Substitutions in an antibody Fv modelled against a Pseudomonas type 1 fimbrial protein

The binder, an antibody Fv, covered a surface of loops and short stretches of strand on a type 1 fimbrial protein from an unclassified Pseudomonas. All structures and binding outcomes were computed predictions, not measurements.

Target sequence: MRAIPCEKVEANGRVLTVSLRLDPIGPVIDATNGVLSLTPGAGTATGVGLQVLHLSGGPWMLSQNQLLNTVLGPGTTSLNIPMSARYLQTASTITPGTANAVATYTIIYQ

Starting Fv: VH: DVQLQQSGAELVRPGASVKLSCKASGYNILYHVIHWVKQTPVHGLEWIGAIDPYRDEEAYSQKFKGKATKTADKSSSTAYMELRSLTSEDSAVYYCTILDIETLTQTYWGQGTLVTVSS VL: DIVMTQSPKSMSMSVGERVTLSCKASENVGNYISWYQQKPEQSPKLLIYGASTRHTGVPDRFTGSGSATDFTLTLSSVQAEDLADYYCGQNHGYPITFGAGTKLELK

The target loop from H54 to P59 lay mainly against VL, while target R86 met CDR-H3. Binder residues are marked VH or VL and numbered sequentially along each chain; unmarked residues are the target's. Each variant was built on the running best, initially the starting Fv, and compared with it.

The first variant combined VH R55G with VH L99V. The arginine's backbone had hydrogen-bonded to R2, and the leucine had packed against S56. Once both were in the sequence, predicted affinity was far lower. The complex could not be modelled reliably; a looser CDR-H2 or the shorter reach of valine may have been responsible.

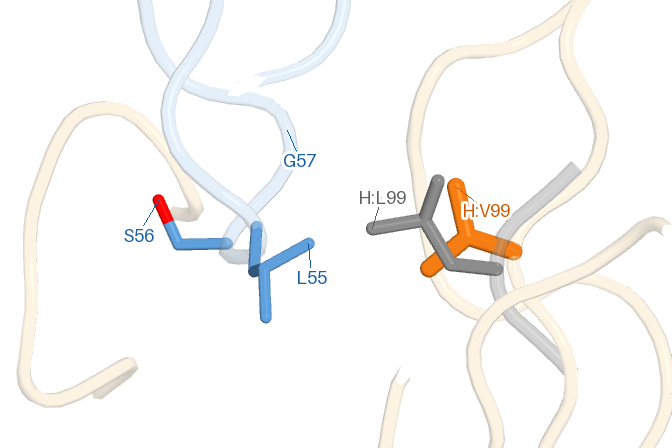
VH L99V near target L55, S56 and G57, with the old side chain gray, the new one orange and the target blue. Only one of the repeated predictions is pictured each time, with dashes for its possible hydrogen bonds; the text goes by what most predictions agree on, which may be fewer bonds.

VH V33K and VH L104P replaced a valine that grazed L55 and a leucine that lay against L53, G57 and R86. The pair appeared to impair predicted binding severely. No dependable pose emerged, perhaps because lysine brought charge beside a hydrophobic residue or proline distorted CDR-H3.

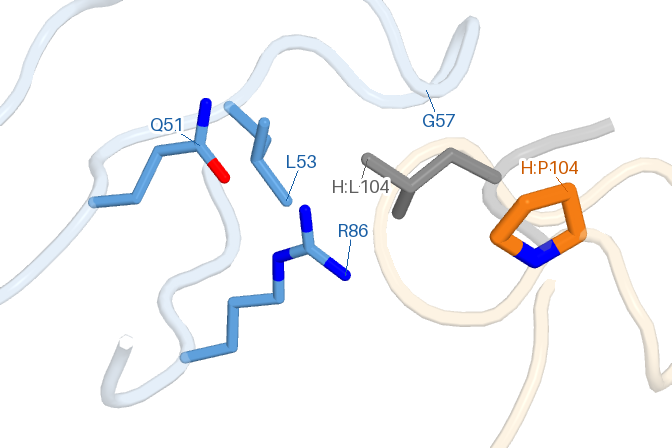
VH L104P with target Q51, L53, G57 and R86.

VH I101P altered a residue that packed on R86 and hydrogen-bonded to it through its backbone. In the prediction, this was likely a major setback. The binder's placement became uncertain. Proline restricts the backbone and lacks an amide hydrogen, so it probably disrupted the loop geometry that met R86.

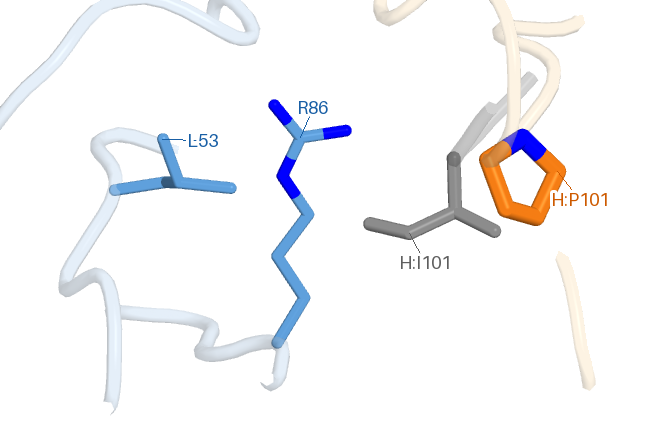
VH I101P with target L53 and R86.

VH L104Q was paired with VL N91S. The leucine had contacted L53, G57 and R86, while the asparagine had packed on S56 and hydrogen-bonded with S56 and G58. The variant's predicted affinity sank far below the running best. Its interface was unresolved, and either lost hydrophobic packing or serine's shorter reach could have contributed.

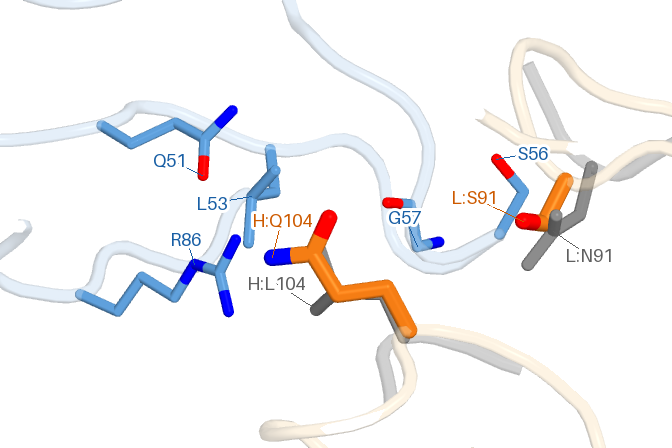
VH L104Q and VL N91S with target L53, S56, G57 and R86.

VL N91T changed that asparagine, the partner of S56 and G58, on its own. The modelled complex was likely much looser than with the running best. No trustworthy pose was found. Like serine, threonine is polar but shorter than asparagine, suggesting that the target loop needed the amide's particular reach and geometry.

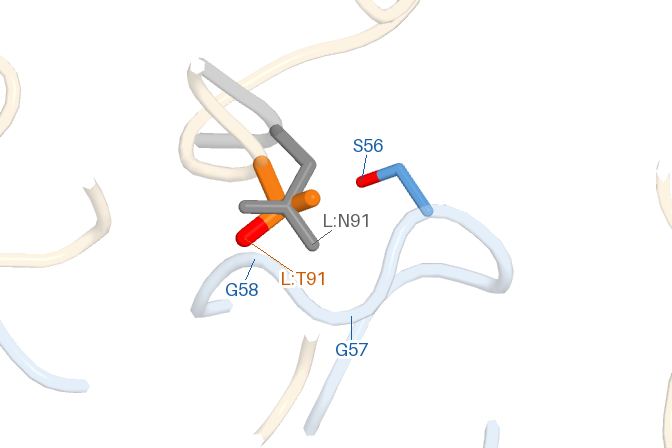
VL N91T with target S56, G57 and G58.

VH R55Y and VH L104I changed the residue bonded to R2 and the leucine resting on L53, G57 and R86. After these substitutions, computed affinity was lower. The docking was again uncertain. Isoleucine kept the hydrophobic character but branches nearer the backbone, so shape may have mattered, although the tyrosine could equally have been the cause.

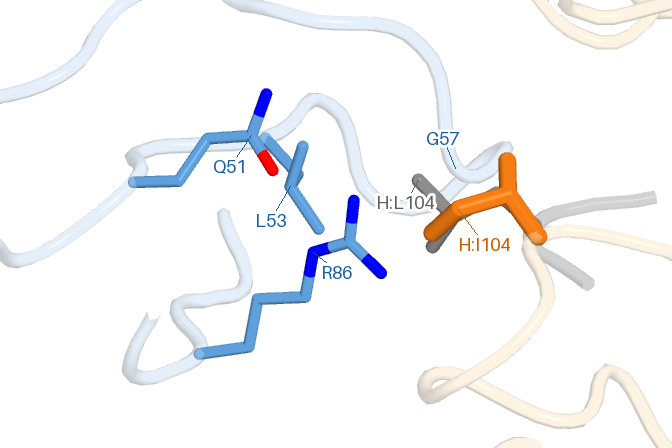
VH L104I with target Q51, L53, G57 and R86.

VL Y32R came with VL Y94F. The former tyrosine had hydrogen-bonded to N33 and Q51 and covered G58 and P59; the latter had packed on H54, S56 and N69 and bonded to the L55 backbone. With both in place, predicted affinity was far lower. The model offered no firm arrangement. Losing the ring over P59 was a plausible cause, inseparable here from losing the hydroxyl at VL 94.

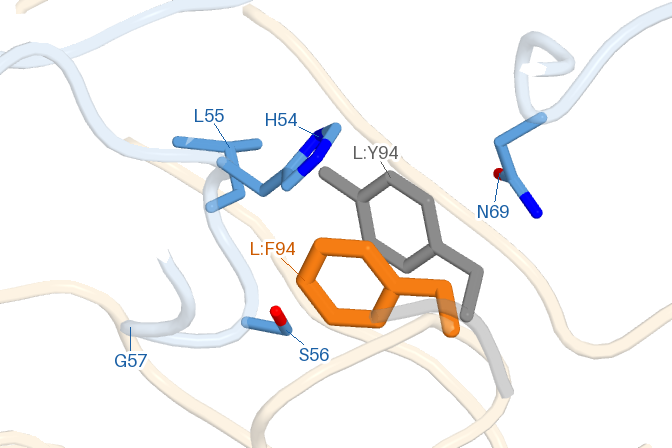
VL Y94F with target H54, L55, S56 and N69.

VH H35Y and VH A59G replaced residues that only brushed L55, along with S56 and N69 respectively. They appeared to weaken modelled binding greatly. No reliable complex resulted, and such faint original contacts did not explain the loss.

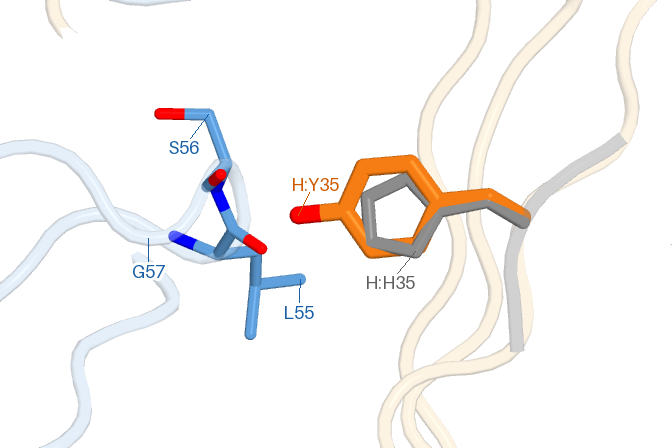
VH H35Y with target L55, S56 and G57.

VH E102D, at a residue that scarcely met R86, accompanied VL Y94E, at the tyrosine against H54, L55, S56 and N69. The pair was predicted to be an improvement and became the running best. The aspartate remained marginal, while the glutamate packed on S56 and hydrogen-bonded to it. VH L104 lost contact with G57, and VL N91 lost its own backbone's bond to S56. A carboxylate plausibly suited the serine, though neither substitution was tested alone.

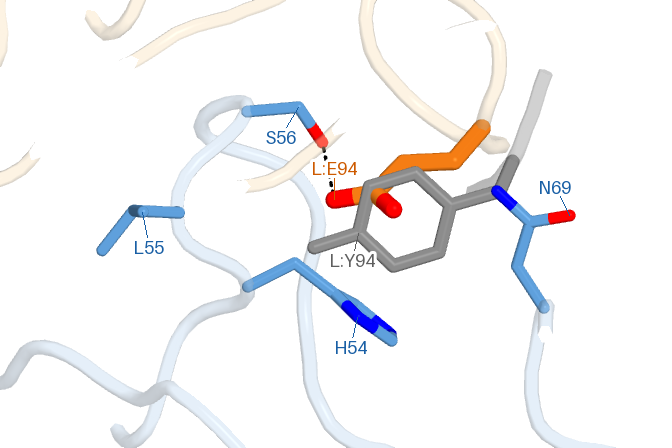
VL Y94E with target H54, L55, S56 and N69.

VH L104Y and VL Y32D replaced the leucine on L53 and R86 and the tyrosine that met N33, Q51 and P59. This variant's computed affinity fell far below the running best. Its pose was indeterminate. The added ring may have crowded L53, while aspartate offered little surface to P59.

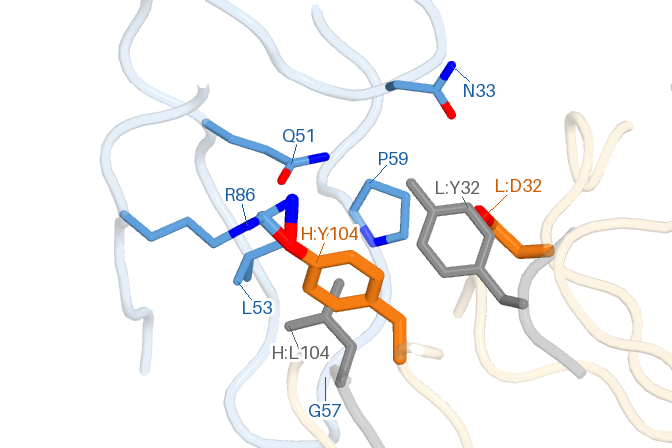
VH L104Y and VL Y32D with target N33, Q51, L53, P59 and R86.

VH E58N changed a residue at the fringe of L55 and P82, and VH L104G removed the side chain on L53 and R86. The predicted complex was much looser than with the running best. The asparagine stayed peripheral, and the glycine made no lasting contact. Although VH K65 gained a hydrogen bond to T70 and VL E94 packed on H54, the missing leucine packing probably outweighed these gains.

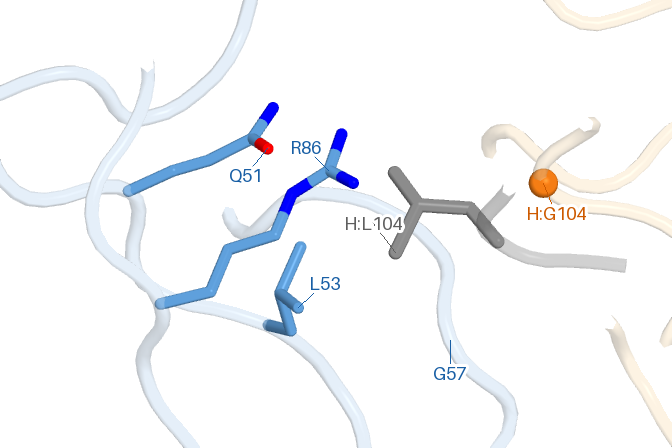
VH L104G with target Q51, L53, G57 and R86.

VH L99A shortened the leucine then touching S56 and G57, and VL Y32L replaced the tyrosine at N33, Q51 and P59. Afterwards, predicted affinity was far lower. The binder could not be placed with confidence. Alanine may have left a gap, and leucine could not reproduce the tyrosine's side-chain hydrogen bonds.

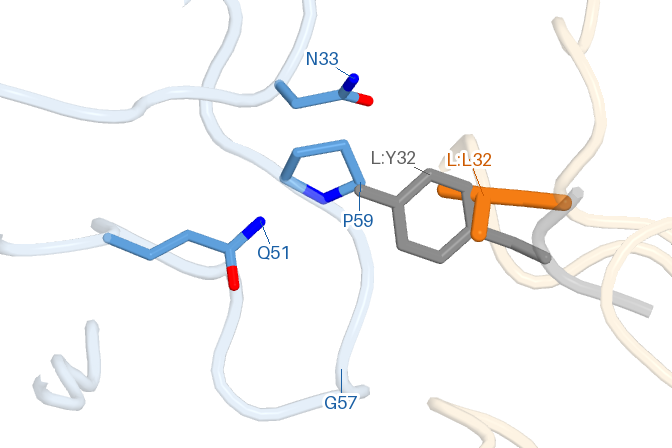
VL Y32L with target N33, Q51, G57 and P59.

VH L99Q, at that same leucine on S56 and G57, was combined with VH D102Y, at the edge of R86. Once both were introduced, predicted affinity was essentially unchanged, and the running best stood. Glutamine packed on S56 and bonded to the L55 backbone, while the tyrosine hardly engaged R86. Packing gained at G57 and H54 may have offset the hydrogen bonds lost from VH I101 to R86 and from VL N91 to S56.

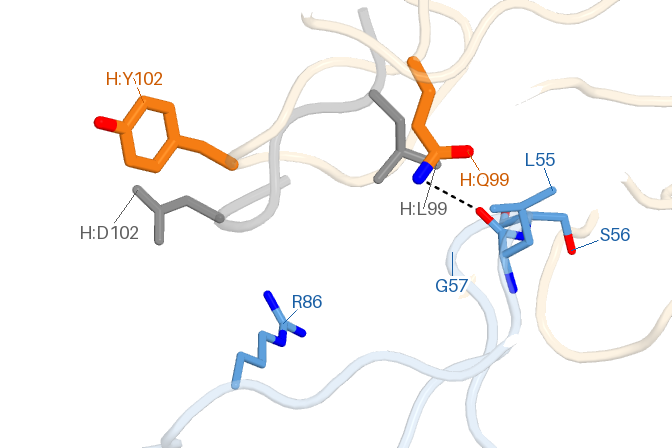
VH L99Q and VH D102Y with target L55, S56, G57 and R86.

VH E57Q replaced a glutamate packed on P82, and VL G30R replaced a glycine with no stable contact. Together they appeared to improve predicted binding and were carried forward. Glutamine kept the P82 packing and added a hydrogen bond to the M83 backbone, while arginine reached T32. An amide can donate a hydrogen bond where a carboxylate cannot, and the long arginine widened the footprint, so either may have helped.

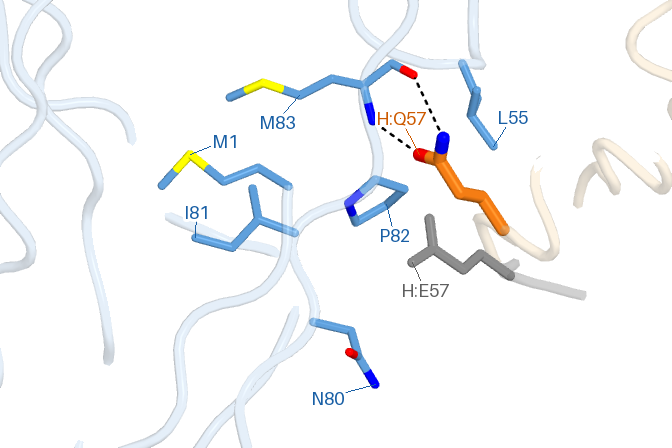
VH E57Q with target I81, P82 and M83.

VH H35Y and VH L104Q were next tried together. The histidine by then hydrogen-bonded to the L55 backbone, and the leucine still lay on L53 and R86. The combination was likely a setback for predicted binding. Tyrosine packed on L55 and S56 and bonded to both backbones, but glutamine retained only R86, and VH L99 lost S56. Giving up L53, or crowding by the larger ring, may have cost more than the new contacts returned.

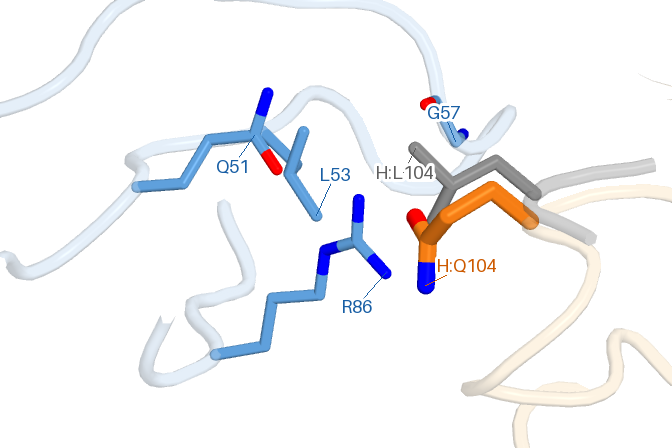
VH L104Q with target Q51, L53, G57 and R86.

VL P95S replaced a CDR-L3 proline that made no persistent contact. The variant's predicted affinity rose above the running best, which it replaced. Serine hydrogen-bonded to N69, VL E94 bonded to the N69 backbone, and VL N91 and VL G93 gained contacts with S56. Meanwhile, VH Y60 and VH Q62 lost their bonds to N69, and VH D52 left L55. Removing proline probably let the loop settle closer while supplying a hydroxyl for N69.

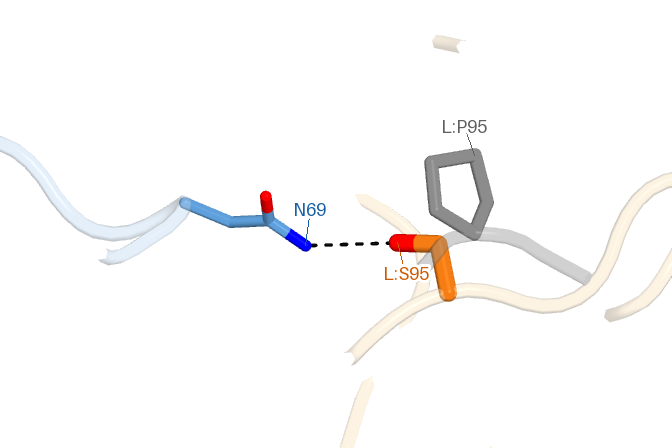
VL P95S with target N69.

VH L99Q was paired with VL G93R; the leucine had packed on S56, and the glycine's backbone had bonded to it. The modelled complex was likely no different in strength from the running best, which was retained. Glutamine only skimmed L55, S56 and G57, while arginine preserved the backbone bond, which needs no particular side chain. New contacts from VH A50 to L55, VH D52 to S84 and VH R55 to A85 may have balanced the lost packing.

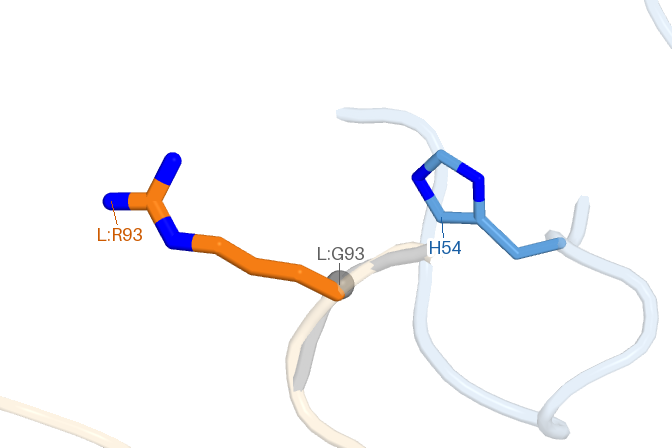
VL G93R with target H54.

The best design overall carried VH E57Q and VH E102D with VL G30R, VL Y94E and VL P95S. It was predicted to bind far better than the starting Fv, with moderate confidence in its interface.

Final Fv: VH: DVQLQQSGAELVRPGASVKLSCKASGYNILYHVIHWVKQTPVHGLEWIGAIDPYRDQEAYSQKFKGKATKTADKSSSTAYMELRSLTSEDSAVYYCTILDIDTLTQTYWGQGTLVTVSS VL: DIVMTQSPKSMSMSVGERVTLSCKASENVRNYISWYQQKPEQSPKLLIYGASTRHTGVPDRFTGSGSATDFTLTLSSVQAEDLADYYCGQNHGESITFGAGTKLELK

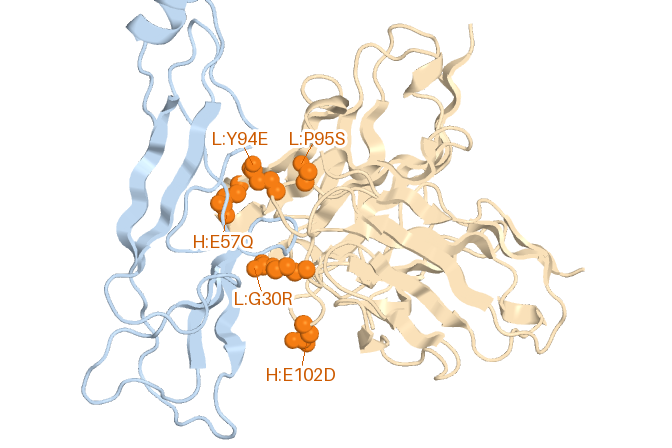
The final complex, with the target pale blue, the binder pale orange and side chains differing from the start as orange spheres.

The predictions favored a binder that held the target's H54–P59 loop through close packing and hydrogen bonds, many to its backbone. VL N91 supplied an amide at S56, VL Y32 a ring over P59 and a hydrogen bond to N33, and VH H35 a bond to L55. Around L53 and R86, they favored the aliphatic side chains of VH I101 and VH L104. At the margins, they favored VL S95 for N69 and, with support only from paired substitutions, VL E94 on the same residue, VH Q57 for M83 and VL R30 for T32.

The clearest changes to avoid were proline at VH 101 and threonine at VL 91, each heavily penalized alone. Every variant that replaced VH L104, VL Y32 or VH H35, or shortened VH L99, also had lower predicted affinity, though always alongside another substitution. Glutamine at VH 99 appeared tolerated, suggesting that length mattered more there than hydrophobicity.